# Designing a minibinder against a DnaB-like helicase N-terminal domain

The target is a DnaB-like helicase N-terminal domain-containing protein from Escherichia: MAEVSVLCAYEAEQAVLGGLMLENERWDEVVLILNPDDFYVAPHRAIFRAMSELAVNGQPLDLITLSEHLEHQGRLDVLGGFAYLAELSKNTPSAANIMAYAGIVVEKSVLRQLQATGNTLIADVAAPNATSRDVLDTAERRLFVLAQNRTLRERTEASLSSALDTVLQQLESVL

The starting binder has 69 residues and two main helices: SLTSEERKEIIIEIMRGLRENYLEAMEELQEALDSTDDDDVRDAIEDTMFDLTFNYSRAMVILKRKANQ

A model of the two together, with the target as the first chain:
């Protein structure tokens, strides 16, 4: 509906997906900051998921490969068919700004989660037998989880890197 | 001490192990998926397979970048 377009970066989502179809190697940058759930548009989530499957198998993310993959899964028609994938590819002239668009997609995703948390807070306040202590504790917990989810994405990458560095340092100290 | 090439080879070996574990886990999940008709169970297995694939893709990117440093 109308309020969905306020917290949705539809064109940015298209630019990310189209950019990946145009320059497949940009997957290595985008996958570090975007989760499929950051896409608001359900077809876009499914397309991004399919791209991760192709990437794992060393396959290209071009229009033909992606459409054949989705057709094999029986999912192409519900995502808008070959025509929609062709539109994404055609309407994305360059992947040069793909990371900026990915950042916008993430930002809108966080704002949607904040809006949902706010709506839940309003509902919790209005609930029968609501107490300020319980509502406040729940709200704090939900906001902490949201902030933790963004930090967890960054922490998971840093944690793997840090664990690897520790192993390498340990091997050096034995020598 | 470890040379740049020695560190790269260690990271590549870690990547090979991760790939083997990923493929084995996916095969087990596929077998579980093929063994049930329950829609809720099938959905849960498919979600797990998707999450595993996405997390594997991201981990391999991180390891590849580290190997090339």

The site on the target is mostly helical. One part includes Trp27, Asp28, Val31 to Pro36, Phe48, Arg49, Ser52, Glu53 and Val56. The other is a leucine-rich stretch from Ser159 to Leu175.

All structures here are computed, and so is every verdict on whether binding rises, falls or holds; nothing is measured. Each design makes replacements in the baseline, the best binder so far.

## Design 1: Ser57Ala

Problem: Ser57, on the binder's second helix, hydrogen-bonds to target Trp27. What is the predicted binding consequence of Ser57Ala?

Solution: Enhanced binding is predicted, and this becomes the baseline. Ala57 only grazes target Trp27, Ser52 and Val56, and binder Tyr22 loses contact with target Val56. Alanine favors helices and has no hydroxyl to desolvate, which may outweigh the lost hydrogen bond.

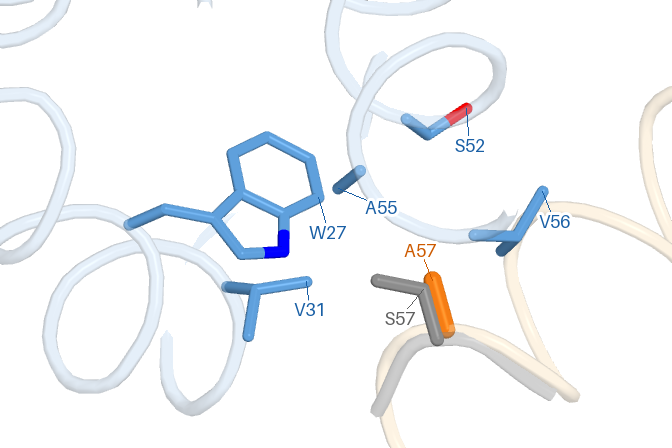
Ser57Ala near target Trp27, Ser52 and Val56, with the old side chain gray, the new one orange and target residues blue. Only one of the repeated predictions is pictured each time, with dashes for its possible hydrogen bonds; the discussion ignores those that don't recur across predictions.

## Design 2: Arg65Lys + Lys66Asn

Problem: Late in the second helix, binder Arg65 rests on target Leu32, while Lys66 lies against target Leu164 and forms a salt bridge with Asp165. Does Arg65Lys + Lys66Asn send predicted binding up, down or flat?

Solution: Up, and both replacements join the baseline. Lys65 just brushes target Leu32, and Asn66 brushes Leu160. The binder shifts: its Leu2 and Ile10 leave the target, while its Leu18, Asn21 and Glu24 meet target Val167, Leu171 and Leu175, respectively. This new seating may explain the gain, though neither replacement can be credited alone.

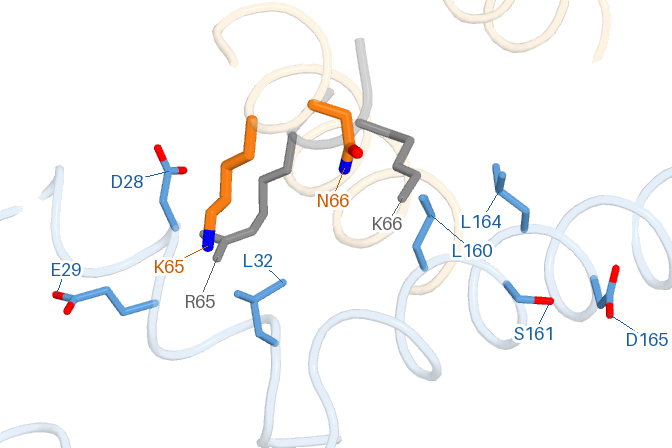
Arg65Lys + Lys66Asn near target Leu32, Leu160, Leu164 and Asp165.

## Design 3: Tyr56Trp + Val61Phe

Problem: On the second helix, binder Tyr56 touches target Val56, and binder Val61 sits against target Asp28, Val31 and Leu32. If we make Tyr56Trp + Val61Phe, do we lose predicted affinity?

Solution: Yes, it falls sharply. The model cannot place the binder with confidence, so there are no new contacts to interpret. Both side chains grow and may crowd the interface, but their effects cannot be separated.

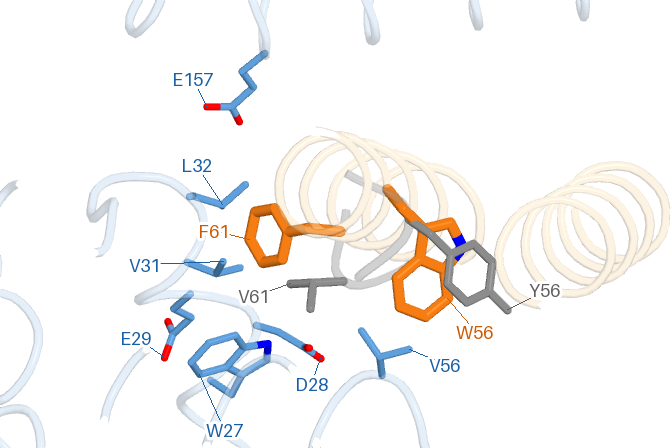
Tyr56Trp + Val61Phe near target Asp28, Val31, Leu32 and Val56.

## Design 4: Arg58Phe

Problem: Binder Arg58, on the second helix, hydrogen-bonds to the backbone of target Val31 and Leu34, and to Asn35. Does Arg58Phe hurt predicted binding?

Solution: Yes, badly. Phe58 lies against target Leu32, Arg153, Thr156 and Glu157. The binder shifts, trading the contacts of its Leu18, Asn21 and Glu24 for ones made by Leu2, Arg7 and Ile10. A phenyl ring cannot donate hydrogen bonds as arginine does, so a polar anchor is probably lost.

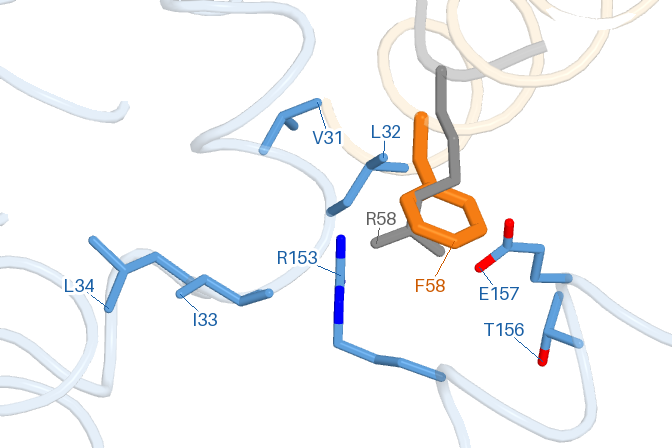
Arg58Phe near target Val31, Leu32, Leu34, Arg153 and Glu157.

## Design 5: Leu2Phe

Problem: Leu2, in the binder's opening loop, has no stable target contact in the baseline. How would you summarise the predicted effect of Leu2Phe?

Solution: Predicted binding is about the same, and the baseline stays. Phe2 finds no lasting partner either, so its larger hydrophobic surface apparently goes unused.

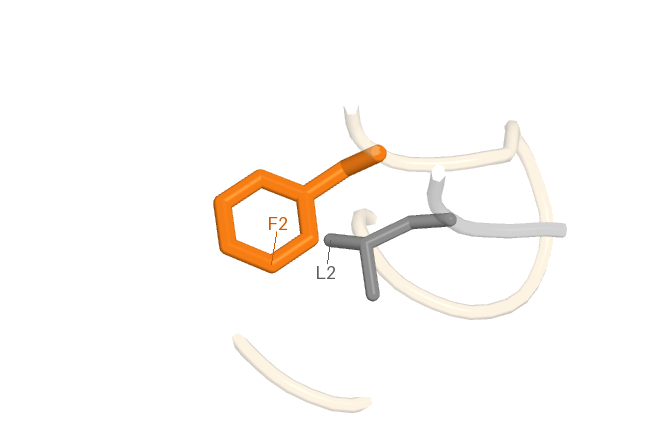
Leu2Phe, with no target residue close enough to draw.

## Design 6: Phe54Gln + Asn66Arg

Problem: On the second helix, binder Phe54 nestles against target Val31, Asn35, Pro36 and Phe48, while Asn66 grazes target Leu160. Up, down or flat: where does Phe54Gln + Asn66Arg take predicted binding?

Solution: Far down. Gln54 keeps only target Pro36 and adds a hydrogen bond to Ser52. Arg66 touches target Leu164, hydrogen-bonds to the Ser161 backbone and forms a salt bridge with Asp165. The binder moves, and its Leu18, Asn21 and Glu24 disengage. Losing the aromatic ring from a largely nonpolar pocket is a plausible cause, though Arg66 may contribute.

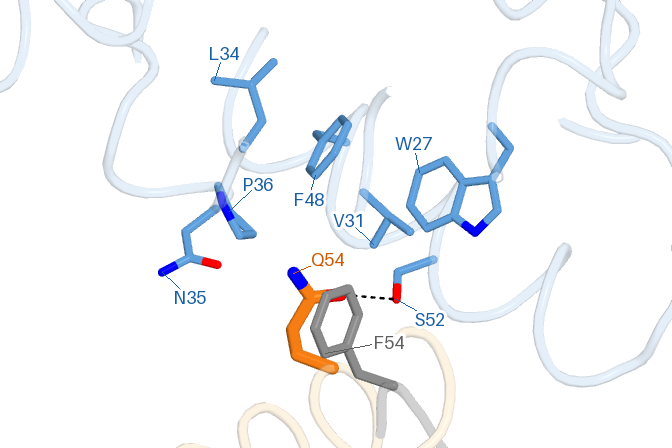
Phe54Gln near target Val31, Pro36, Phe48 and Ser52.

## Design 7: Ser1His

Problem: Ser1, at the binder's N-terminus, makes no lasting contact with the target. Do we lose predicted affinity with Ser1His?

Solution: No, predicted affinity is roughly kept, and so is the baseline. His1 also stays clear of the target, which likely leaves its ring nothing to act on.

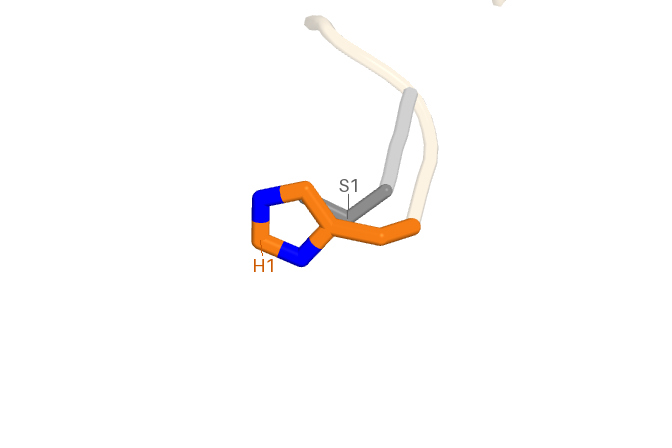
Ser1His, with no target residue near enough to show.

## Design 8: Leu23Asn

Problem: Binder Leu23 lies on the first helix without a consistent target contact. Does Leu23Asn harm predicted binding?

Solution: No, predicted binding is essentially unchanged, and Leu23 stays. Asn23 does not engage the target either. Swapping a nonpolar side chain for a polar one seems to matter little at this spot outside the interface.

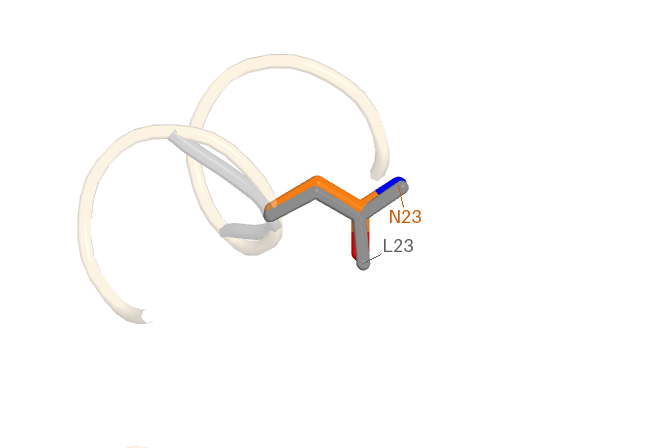
Leu23Asn, with no target residue within drawing range.

## Design 9: Thr53Ser

Problem: Binder Thr53, on the second helix, fits against target Glu53 and Val56. What consequence for binding is expected from Thr53Ser?

Solution: Greatly reduced binding is expected. Ser53 makes only glancing contact with target Ser52, Glu53 and Val56. Serine keeps the hydroxyl but lacks the methyl group, which suggests that the methyl supplies the close packing.

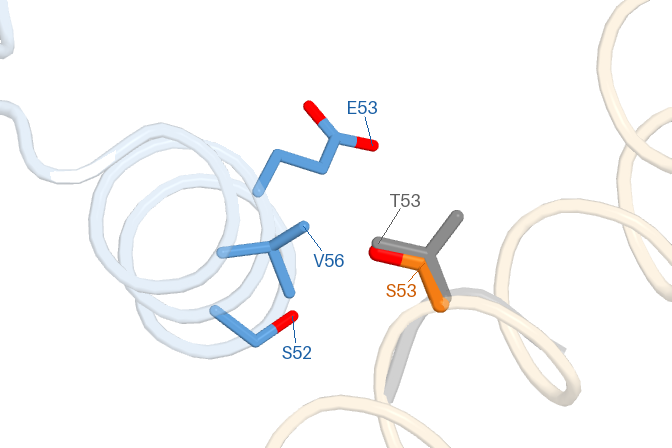
Thr53Ser near target Ser52, Glu53 and Val56.

## Design 10: Val61Asn

Problem: Binder Val61 sits against target Asp28, Val31 and Leu32. Is predicted binding up, down or flat with Val61Asn?

Solution: Steeply down, and no reliable binding arrangement emerges. Asparagine is close to valine in size, but its polar amide is probably a poor partner for target Val31 and Leu32.

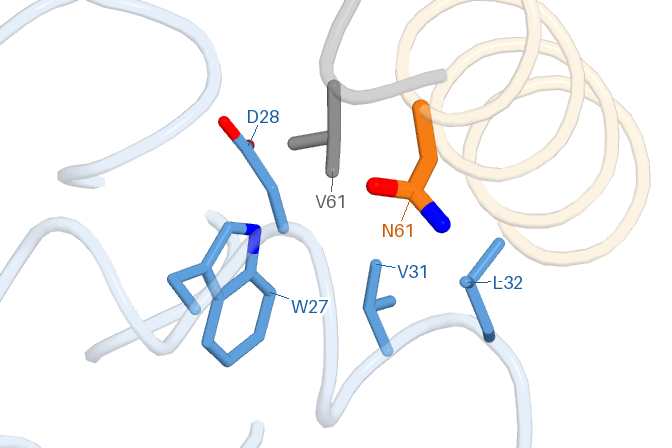
Val61Asn near target Asp28, Val31 and Leu32.

## Design 11: Thr53Ser + Met60Leu

Problem: Binder Thr53 contacts target Glu53 and Val56, whereas Met60, on the same helix, has no regular target partner. If we make Thr53Ser + Met60Leu, does predicted affinity drop?

Solution: Yes, by a large margin. Ser53 only skims target Glu53 and Val56, and Leu60 stays out of the interface. Thr53Ser causes a large predicted loss alone, so it likely accounts for this one, with no rescue from Leu60.

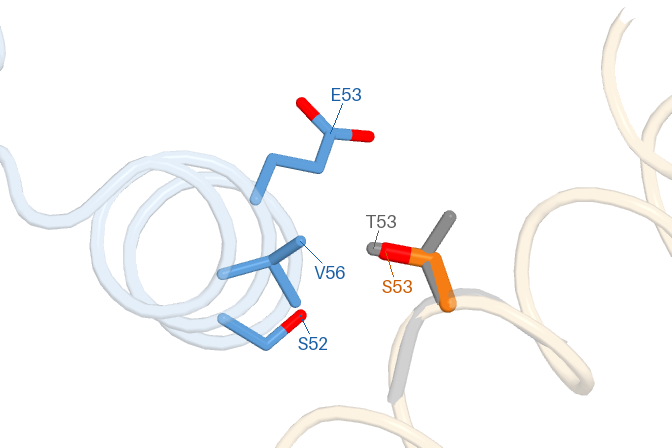
Thr53Ser near target Ser52, Glu53 and Val56.

## Design 12: Asn21Glu

Problem: Binder Asn21, on the first helix, leans on target Leu171 and Leu175. Does Asn21Glu hurt modelled binding?

Solution: No, modelled binding is much the same, and the baseline stands. Glu21 keeps target Leu171, while binder Glu28 picks up Leu175. The contact may need only a side chain's carbon atoms, leaving the charged tip free to face water.

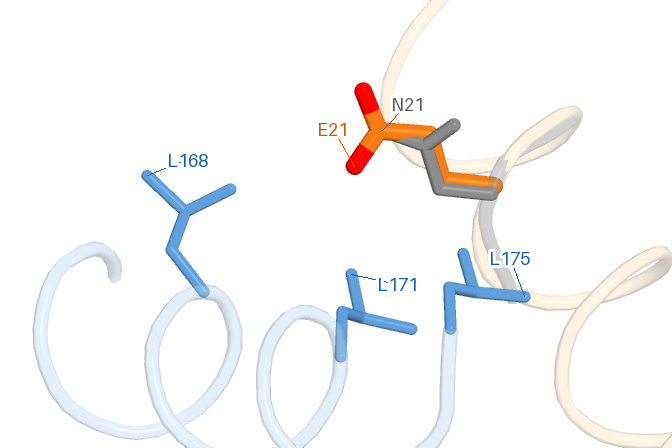
Asn21Glu near target Leu168, Leu171 and Leu175.

## Design 13: Phe50Asp

Problem: Binder Phe50, on the second helix, lies against target Arg49. How would you sum up predicted binding for Phe50Asp?

Solution: It is strongly reduced. Asp50 still touches target Arg49 and gains a hydrogen bond to it involving the backbone, but it sits near the negatively charged target Glu53. The binder shifts, losing the contacts of its Leu18, Asn21 and Glu24. Charge repulsion and the loss of the ring's broad surface probably outweigh the new bond.

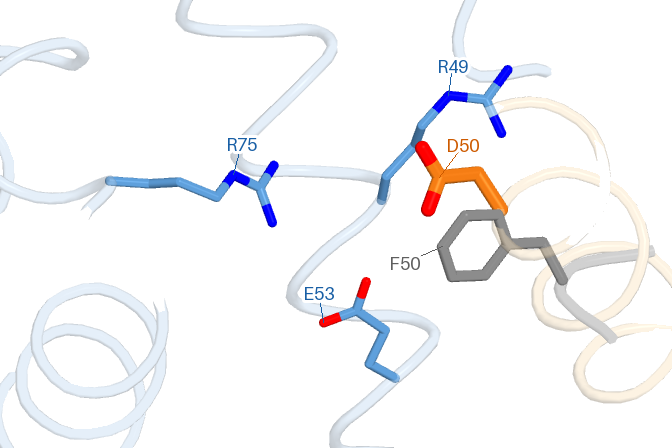
Phe50Asp near target Arg49, Glu53 and Arg75.

## Design 14: Arg58Phe + Asn66Arg

Problem: Binder Arg58 hydrogen-bonds to target Asn35 and the backbone of Val31 and Leu34, while binder Asn66 lightly touches target Leu160. Does Arg58Phe + Asn66Arg move predicted binding up, down or not at all?

Solution: Far down. Phe58 again meets target Leu32, Arg153, Thr156 and Glu157, while Arg66 touches Leu164 and forms a salt bridge with Asp165. The binder slips, releasing its Leu18, Asn21 and Glu24 contacts. The result resembles Arg58Phe alone, so the salt bridge apparently cannot replace the lost hydrogen bonds.

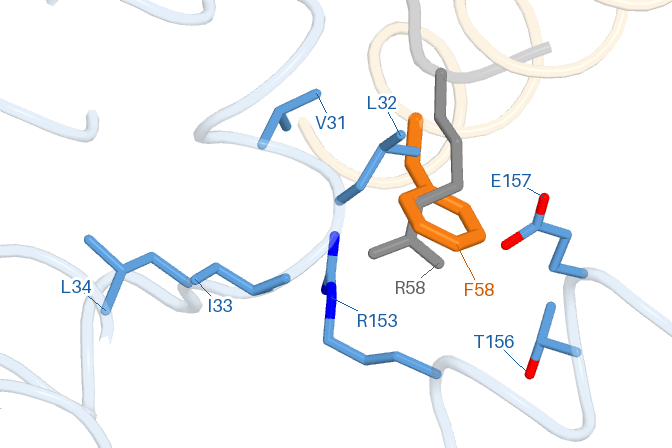
Arg58Phe near target Val31, Leu32, Leu34, Thr156 and Glu157.

## Design 15: Phe54Val

Problem: Binder Phe54 occupies the pocket formed by target Val31, Asn35, Pro36 and Phe48. Does Phe54Val cost predicted affinity?

Solution: Yes, a great deal. Val54 reaches only target Pro36, and the binder again shifts, with its Leu18, Asn21 and Glu24 coming away. Being hydrophobic is apparently not enough. Like glutamine, valine misses target Val31 and Phe48, which suggests that the pocket needs a large nonpolar side chain.

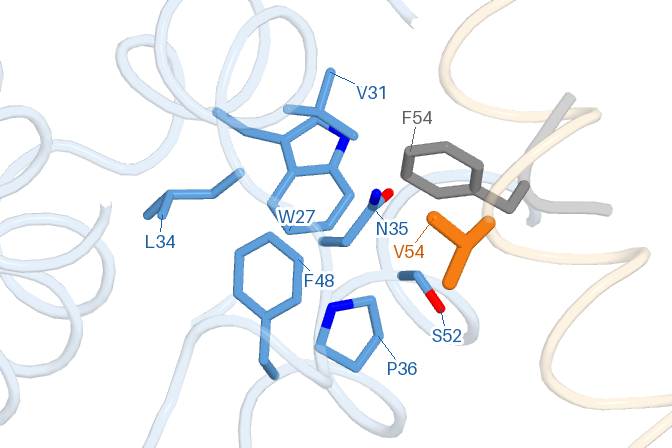
Phe54Val near target Val31, Asn35, Pro36 and Phe48.

## Design 16: Val61Ile

Problem: Binder Val61 rests on target Asp28, Val31 and Leu32. Does Val61Ile hurt predicted binding?

Solution: Yes, severely. Ile61 keeps target Asp28 and Val31 but loses Leu32, while binder Phe50 and Phe54 gain contacts with target Glu53 and Ser52, respectively. These small changes do not fully explain so large a loss. Together with the asparagine and phenylalanine designs, the result suggests a spot that needs valine's size as well as its nonpolar character.

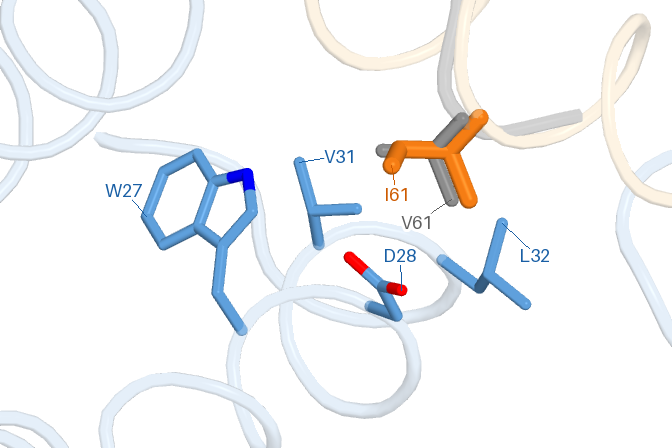
Val61Ile near target Asp28, Val31 and Leu32.

## What this target wants

The best binder is Design 2, which carries Ser57Ala + Arg65Lys + Lys66Asn. It is predicted to bind far better than the start, and its interface is modelled with confidence.

Final sequence: SLTSEERKEIIIEIMRGLRENYLEAMEELQEALDSTDDDDVRDAIEDTMFDLTFNYARAMVILKKNANQ

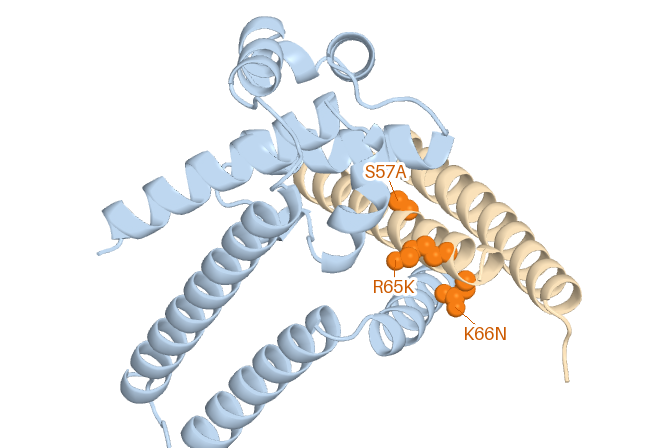
The final complex, with the target pale blue, the binder pale orange and side chains that differ from the start as orange spheres.

The predictions favor an interface carried by the binder's second helix. They favor an aromatic ring at position 50 against target Arg49, threonine at 53 against target Glu53 and Val56, and a large nonpolar ring at 54 beside target Val31, Pro36 and Phe48. Position 58 suits arginine, with its hydrogen bonds to target Val31, Leu34 and Asn35, and position 61 suits compact, nonpolar valine. Alanine is preferred to serine at 57, and Lys65 and Asn66 are favored as a pair.

The favored seating also lays binder Leu18, Asn21, Glu24, Ala25 and Leu29 along target Val167, Leu171, Val174 and Leu175. Binder positions 1, 2, 21 and 23 tolerate the replacements tried, with no clear predicted gain.

The predictions argue against an acid at binder position 50, smaller side chains at 53 or 54, a ring in place of Arg58, and anything polar or bulkier at 61. Added hydrogen bonds or salt bridges do not appear to make up for losing these contacts.